The binder covers a mostly helical surface of the cell division protein ZapA from Alphaproteobacteria: a hydrophobic patch of leucine, valine and methionine, with an arginine at one end and a run of acidic side chains at the other.

Target sequence: MPQVTVKINGRSYTLACDDGEEEHLEGLAAYLDKHVTTLAQGVGQVGDQRLMLMAGLLVADELSEALGEVQALKDEVATLKQDRVGAATKSQDAENQVAEVLEAAARRLEDIAGRLEAS

Starting minibinder: DRRRRRLRRMLQLMVAEMPEELARELREILEEVDEDDDEEFVRRLAEFVEKHREYGGEFIRFLEMKLEELQ

Backbone model:
């Protein structure tokens, strides 16, 4: 069974993992360690359990913020899609109206030309 | 500001692990300053750092460093 060893606040932990997950787990541990060591810089070595709890709460807080940002972006995309659909509809309507006007003008010019030739 | 909100959250967690002398003053800042008023929060923290700069130890140096990162 594959294992990976990571360091958090200078202490090693060995974790079981699936094949090919070693580098990913090492990256996650490095990210967590950043929070743990930052906290230790501020409050000192108050215990691994306490520091990891605090770091875990900070990571959870970051996740909560990121999920809110994802939802806000989803809402913005939905709005922009509605705006694009509306703009495309208005552009098509305008093109149709211009085409109708040009067709009517062309027919009137053809009528005028026909009248001049008959005379 | 995201960085300022994260600093506030970190300090909320740290206050329980600090000497009571510093913890009391920091807790007052955390309770009195509106979460939306990042400028007032940074201002109050800067005043706190100046007040305790000479005798506040490693926490004050840490907080000063964090405030400089927000500049």

The binder's first helix lays Met10, Leu13 and Met14 across the patch, turns four arginines toward the acidic run, and pairs Glu17 with the target's Arg50. Its fourth helix rests against the target between Thr38 and Gly42. All structures and effects described here are computed, by predicting each complex and assessing its interface, and none is measured. Each mutant is compared with the reference, the best design up to that point.

Arginine in place of Glu58, on the binder's fourth helix, is predicted to impair binding severely. The glutamate only grazes the target's Gln41, and the mutant cannot be placed reliably on ZapA, so the contacts offer no explanation.

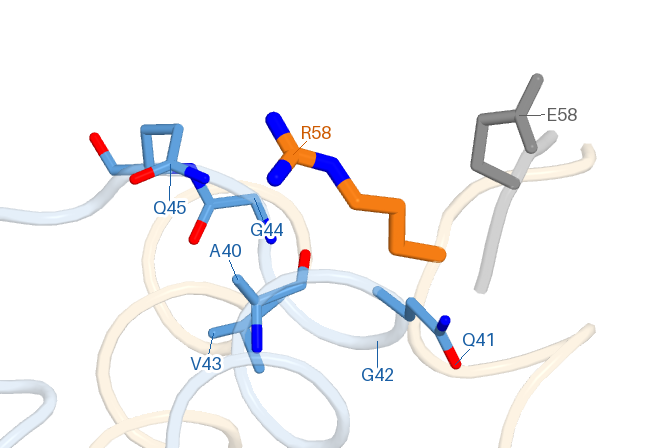
Arginine (orange) in place of Glu58 (gray), overlaid on the reference pose, with target residues Ala40 through Gln45 in blue. In every panel, a dashed line is a polar contact in that particular model; the text counts only contacts that most of the models share.

Glutamine in place of Phe62, on the same helix, is expected to hurt badly. The ring lies against the target's Thr38, Gln41 and Gly42, whereas the mutant has no dependable pose. Glycine leaves the target backbone exposed, and a flat ring probably covers it better than a flexible polar side chain.

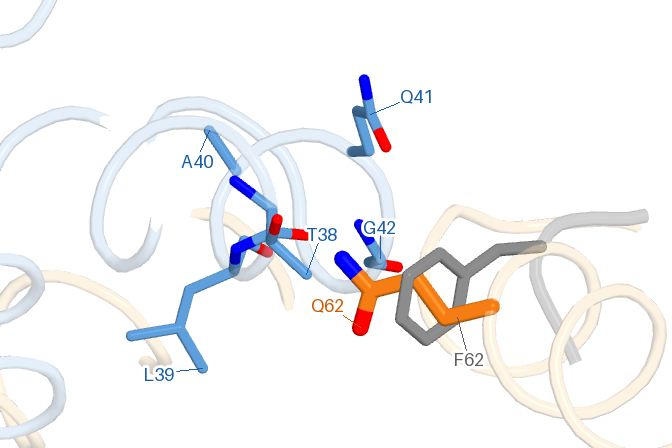
Glutamine in place of Phe62, overlaid on the reference pose beside target Thr38, Gln41 and Gly42.

With leucine in place of Met10, on the first helix, binding is predicted to be greatly impaired. Methionine spans the target's Leu39 and Leu58. Leucine is also hydrophobic, so its shorter, branched shape may be responsible, though the mutant's placement is too uncertain to tell.

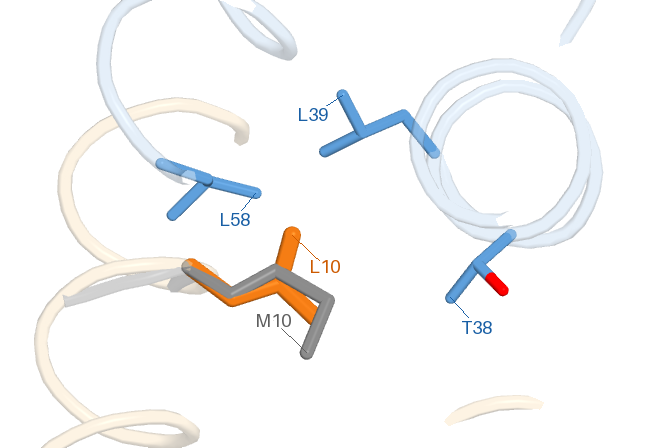
Leucine in place of Met10, overlaid on the reference pose near target Thr38, Leu39 and Leu58.

Leucine in place of Met18, in the loop after the first helix, is predicted to improve binding. Methionine makes no lasting contact with ZapA, while leucine brushes the target's Val43. So light a touch explains little, and leucine may also help seat the loop against the binder's own core. This mutant becomes the reference.

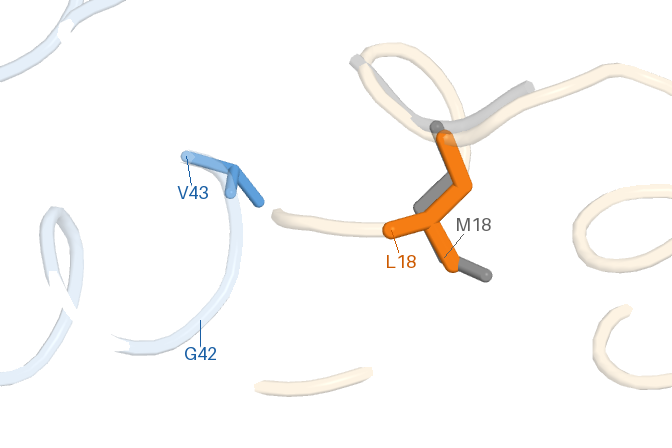
Leucine in place of Met18, with target Gly42 and Val43.

Arginine in place of Met14, on the first helix, is expected to hurt a great deal. Methionine sits against the target's Leu39 and Val43, and no trustworthy complex emerges with arginine. The likely cost is burying a charge among hydrophobic side chains.

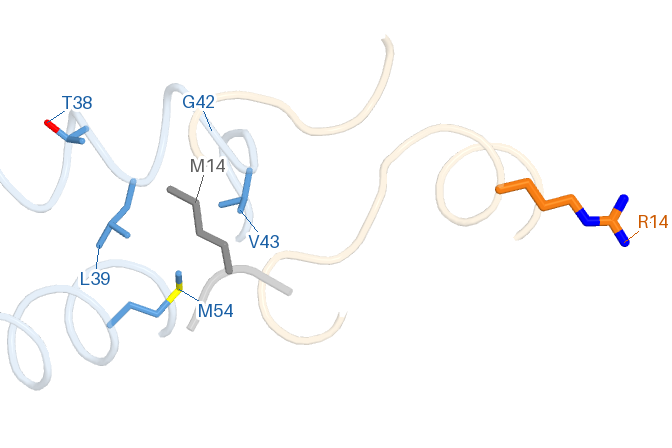
Arginine in place of Met14, overlaid on the reference pose near target Leu39, Val43 and Met54.

Tyrosine in place of Glu17, at the end of that helix, leaves predicted binding about the same. Both residues contact the target's Val43 and Arg50. Tyrosine gives up the salt bridge to Arg50 but reaches the target's Met54, and the added packing may offset the lost charge pair. The reference keeps Glu17.

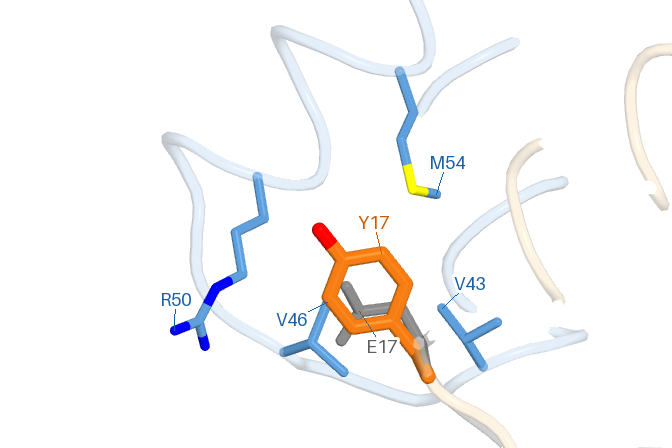
Tyrosine in place of Glu17, with target Val43, Val46, Arg50 and Met54.

Tyrosine in place of Arg2, at the start of the helix, is expected neither to help nor to hurt. Salt bridges to the target's Glu65 and Glu69 give way to glancing contacts with its Glu62 and Glu65. The binder's Arg6 may compensate: it trades its bridge to Glu65 for bridges to the target's Asp61 and Glu62, and hydrogen bonds to the backbone of target Leu58. Arg2 stays.

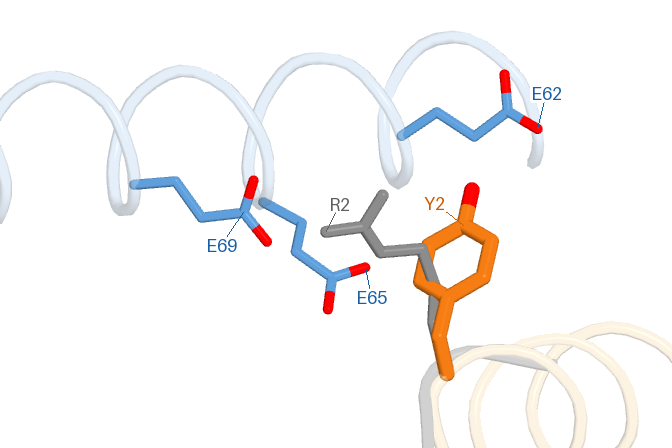
Tyrosine in place of Arg2, with target Glu62, Glu65 and Glu69.

Phenylalanine in place of Glu17 makes little predicted difference. The ring retains contact with the target's Val43 and Arg50 and adds its Val46 and Met54, at the price of the salt bridge. As with tyrosine, the exchange appears even, and it is not carried forward.

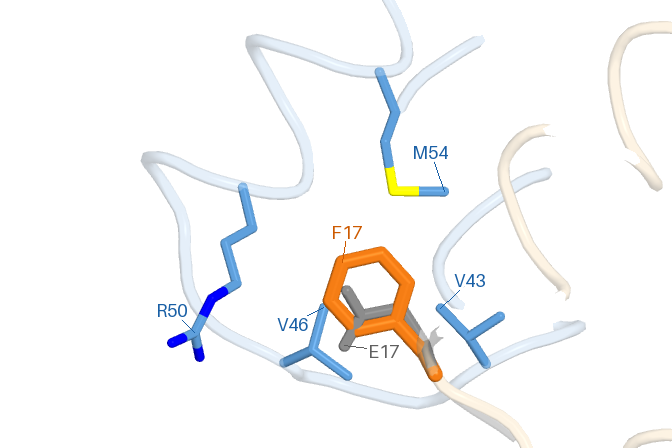
Phenylalanine in place of Glu17, with target Val43, Val46, Arg50 and Met54.

Alanine in place of Leu45, on the binder's third helix, is predicted to impair binding sharply. The leucine has no regular contact with ZapA, yet the mutant lacks a reliable pose. Shrinking this side chain may leave a cavity in the bundle that supports the binding helices.

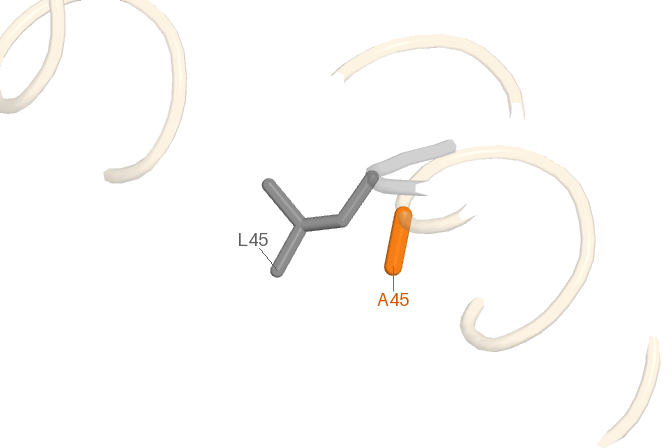
Alanine in place of Leu45, overlaid on the reference pose, with no target residue close enough to draw.

Arginine in place of Glu58, now alongside Leu18, is expected to help. Where glutamate skims the target's Gln41, arginine lies along Gln41, Gly42, Val43 and Gly44. The binder's Glu17 gains contact with target Val46, while its Phe59 leaves target Gly42. A long, positive side chain plausibly suits this spot, where a target helix ends and can expose backbone carbonyls. Only Leu18 separates this mutant from the earlier Arg58 mutant, so the predicted benefit depends on that background. Arg58 joins the reference.

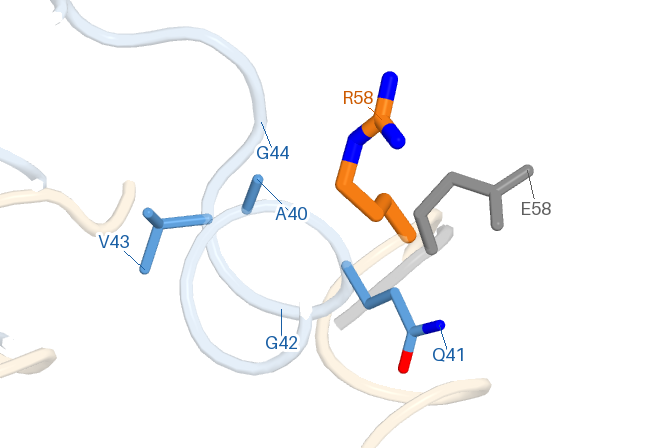
Arginine in place of Glu58, with target Ala40 through Gly44.

Valine in place of Met10 is predicted to impair binding. In this reference, methionine meets the target's Thr38, Leu39 and Leu58. Valine keeps only Leu58, apparently too short to span the site. The binder's Met14 picks up target Gly42, and its Glu17 loses target Val46.

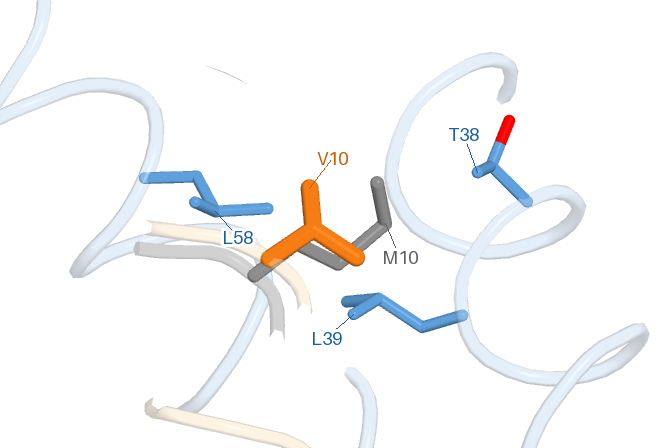
Valine in place of Met10, with target Thr38, Leu39 and Leu58.

With isoleucine in place of Arg4, on the first helix, binding is predicted to improve. Neither residue touches ZapA consistently, and the only change elsewhere is that the binder's Glu17 loses target Val46, so the contacts do not account for the gain. Less repulsion within a run of arginines is one possibility. Ile4 is carried forward with Leu18 and Arg58.

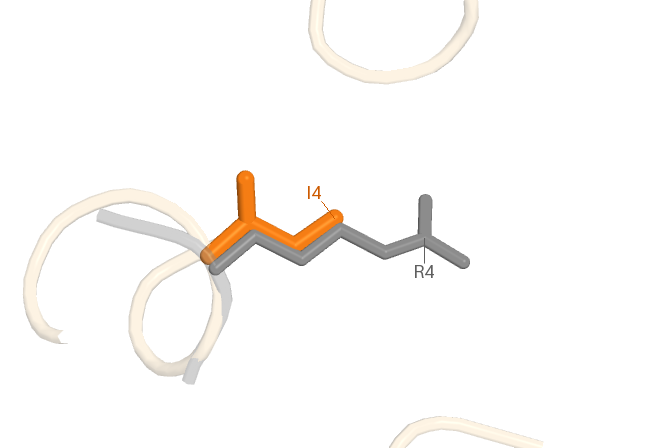
Isoleucine in place of Arg4, with no target residue close enough to draw.

Threonine in place of Tyr55, in the loop before the fourth helix, is expected to have little effect. Neither side chain holds a contact with the target, and the reference retains tyrosine.

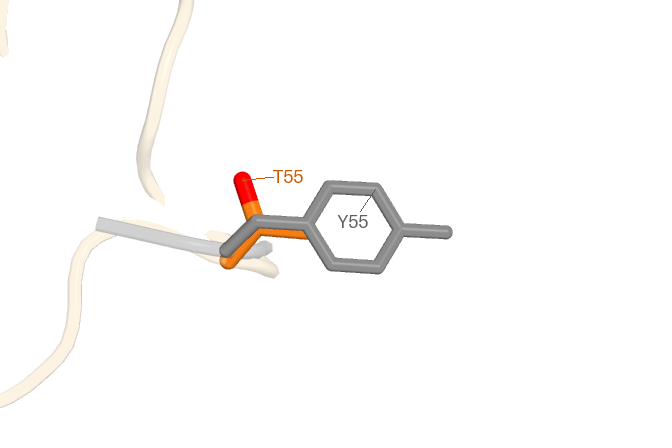
Threonine in place of Tyr55, with no target residue nearby.

Alanine in place of Arg44, on the binder's third helix, leaves predicted binding essentially unchanged and is not kept. Neither residue engages ZapA steadily. Unlike neighbouring Leu45, this position tolerates trimming, perhaps because it faces solvent.

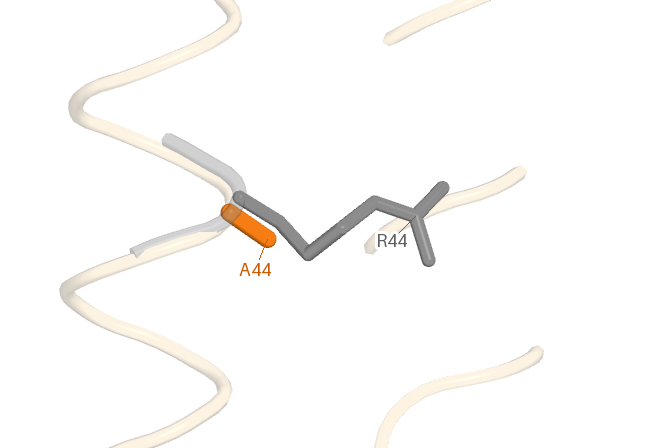
Alanine in place of Arg44, with no target residue in view.

Isoleucine in place of Met10 is expected to hurt severely. Like valine, it holds the target's Leu58 but loses Thr38 and Leu39, again suggesting that a branched side chain lacks the reach. The binder's Arg2 also loses its packing and salt bridge with target Glu65. New contacts from binder Arg6, Leu13 and Met14, to target Glu62, Met54 and Gly42 respectively, do not make up the difference.

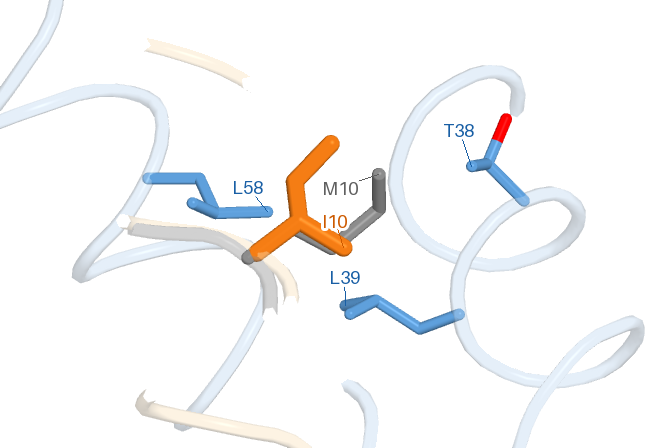
Isoleucine in place of Met10, with target Thr38, Leu39 and Leu58.

For tryptophan in place of Ala16, on the first helix, the prediction is no appreciable change. Alanine just reaches the target's Arg50, and the much larger ring finds no stable contact, although the binder's Leu13 gains target Met54. Ala16 remains.

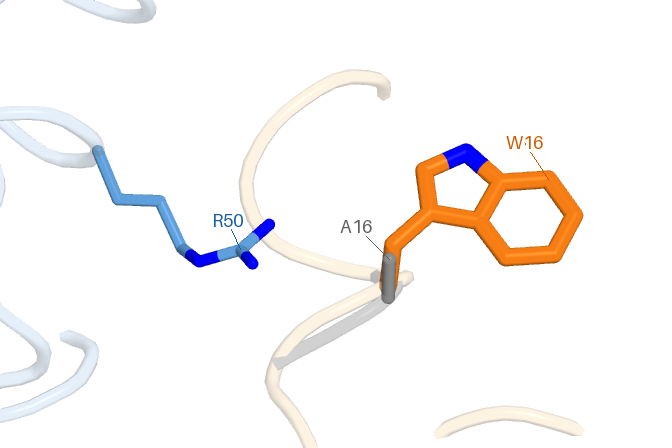
Tryptophan in place of Ala16, with target Arg50.

Leucine in place of Met10, now alongside Ile4, Leu18 and Arg58, is predicted to impair binding. Here the mutant can be placed, and leucine keeps the target's Leu39 while losing Thr38 and Leu58. It holds the opposite side of the site from valine and isoleucine, but none of the three bridges it.

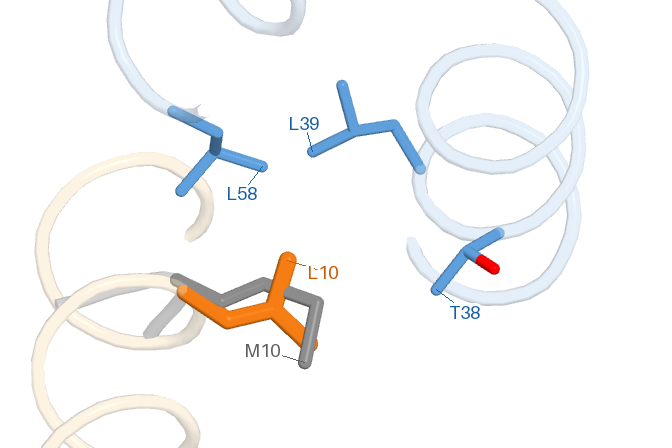
Leucine in place of Met10, with target Thr38, Leu39 and Leu58.

The best design overall has isoleucine in place of Arg4, leucine in place of Met18 and arginine in place of Glu58. Together these substitutions are predicted to improve binding greatly over the start, and the interface is modelled with confidence.

Final sequence: DRRIRRLRRMLQLMVAELPEELARELREILEEVDEDDDEEFVRRLAEFVEKHREYGGRFIRFLEMKLEELQ

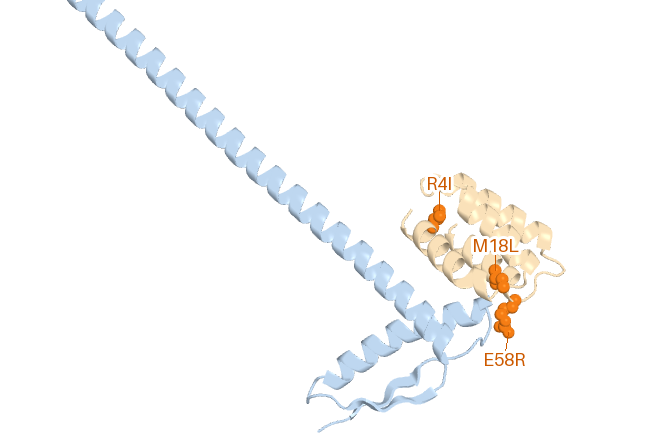
The final complex, with ZapA in pale blue, the binder in pale orange, and its Ile4, Leu18 and Arg58 side chains as orange spheres.

The predictions favor a first helix with a hydrophobic middle: Met10 across the target's Thr38, Leu39 and Leu58, Leu13 on its Leu57 and Leu58, and Met14 on its Leu39 and Val43. The binder's Arg2, Arg5, Arg6 and Arg9 complement the target's Asp61, Glu62, Glu65 and Glu69, though position 2 also accepts tyrosine. Binder position 17, facing target Arg50, takes glutamate or an aromatic ring about equally well. On the fourth helix, the predictions favor the ring of Phe62 over target Gly42, and Arg58 along target Gln41 to Gly44, provided the binder also carries Leu18. Away from the interface, they favor isoleucine at binder position 4 and leucine at 45. The binder substitutions to avoid are branched replacements for Met10, a charge such as arginine at 14, a polar residue such as glutamine at 62, and trimming Leu45 to alanine.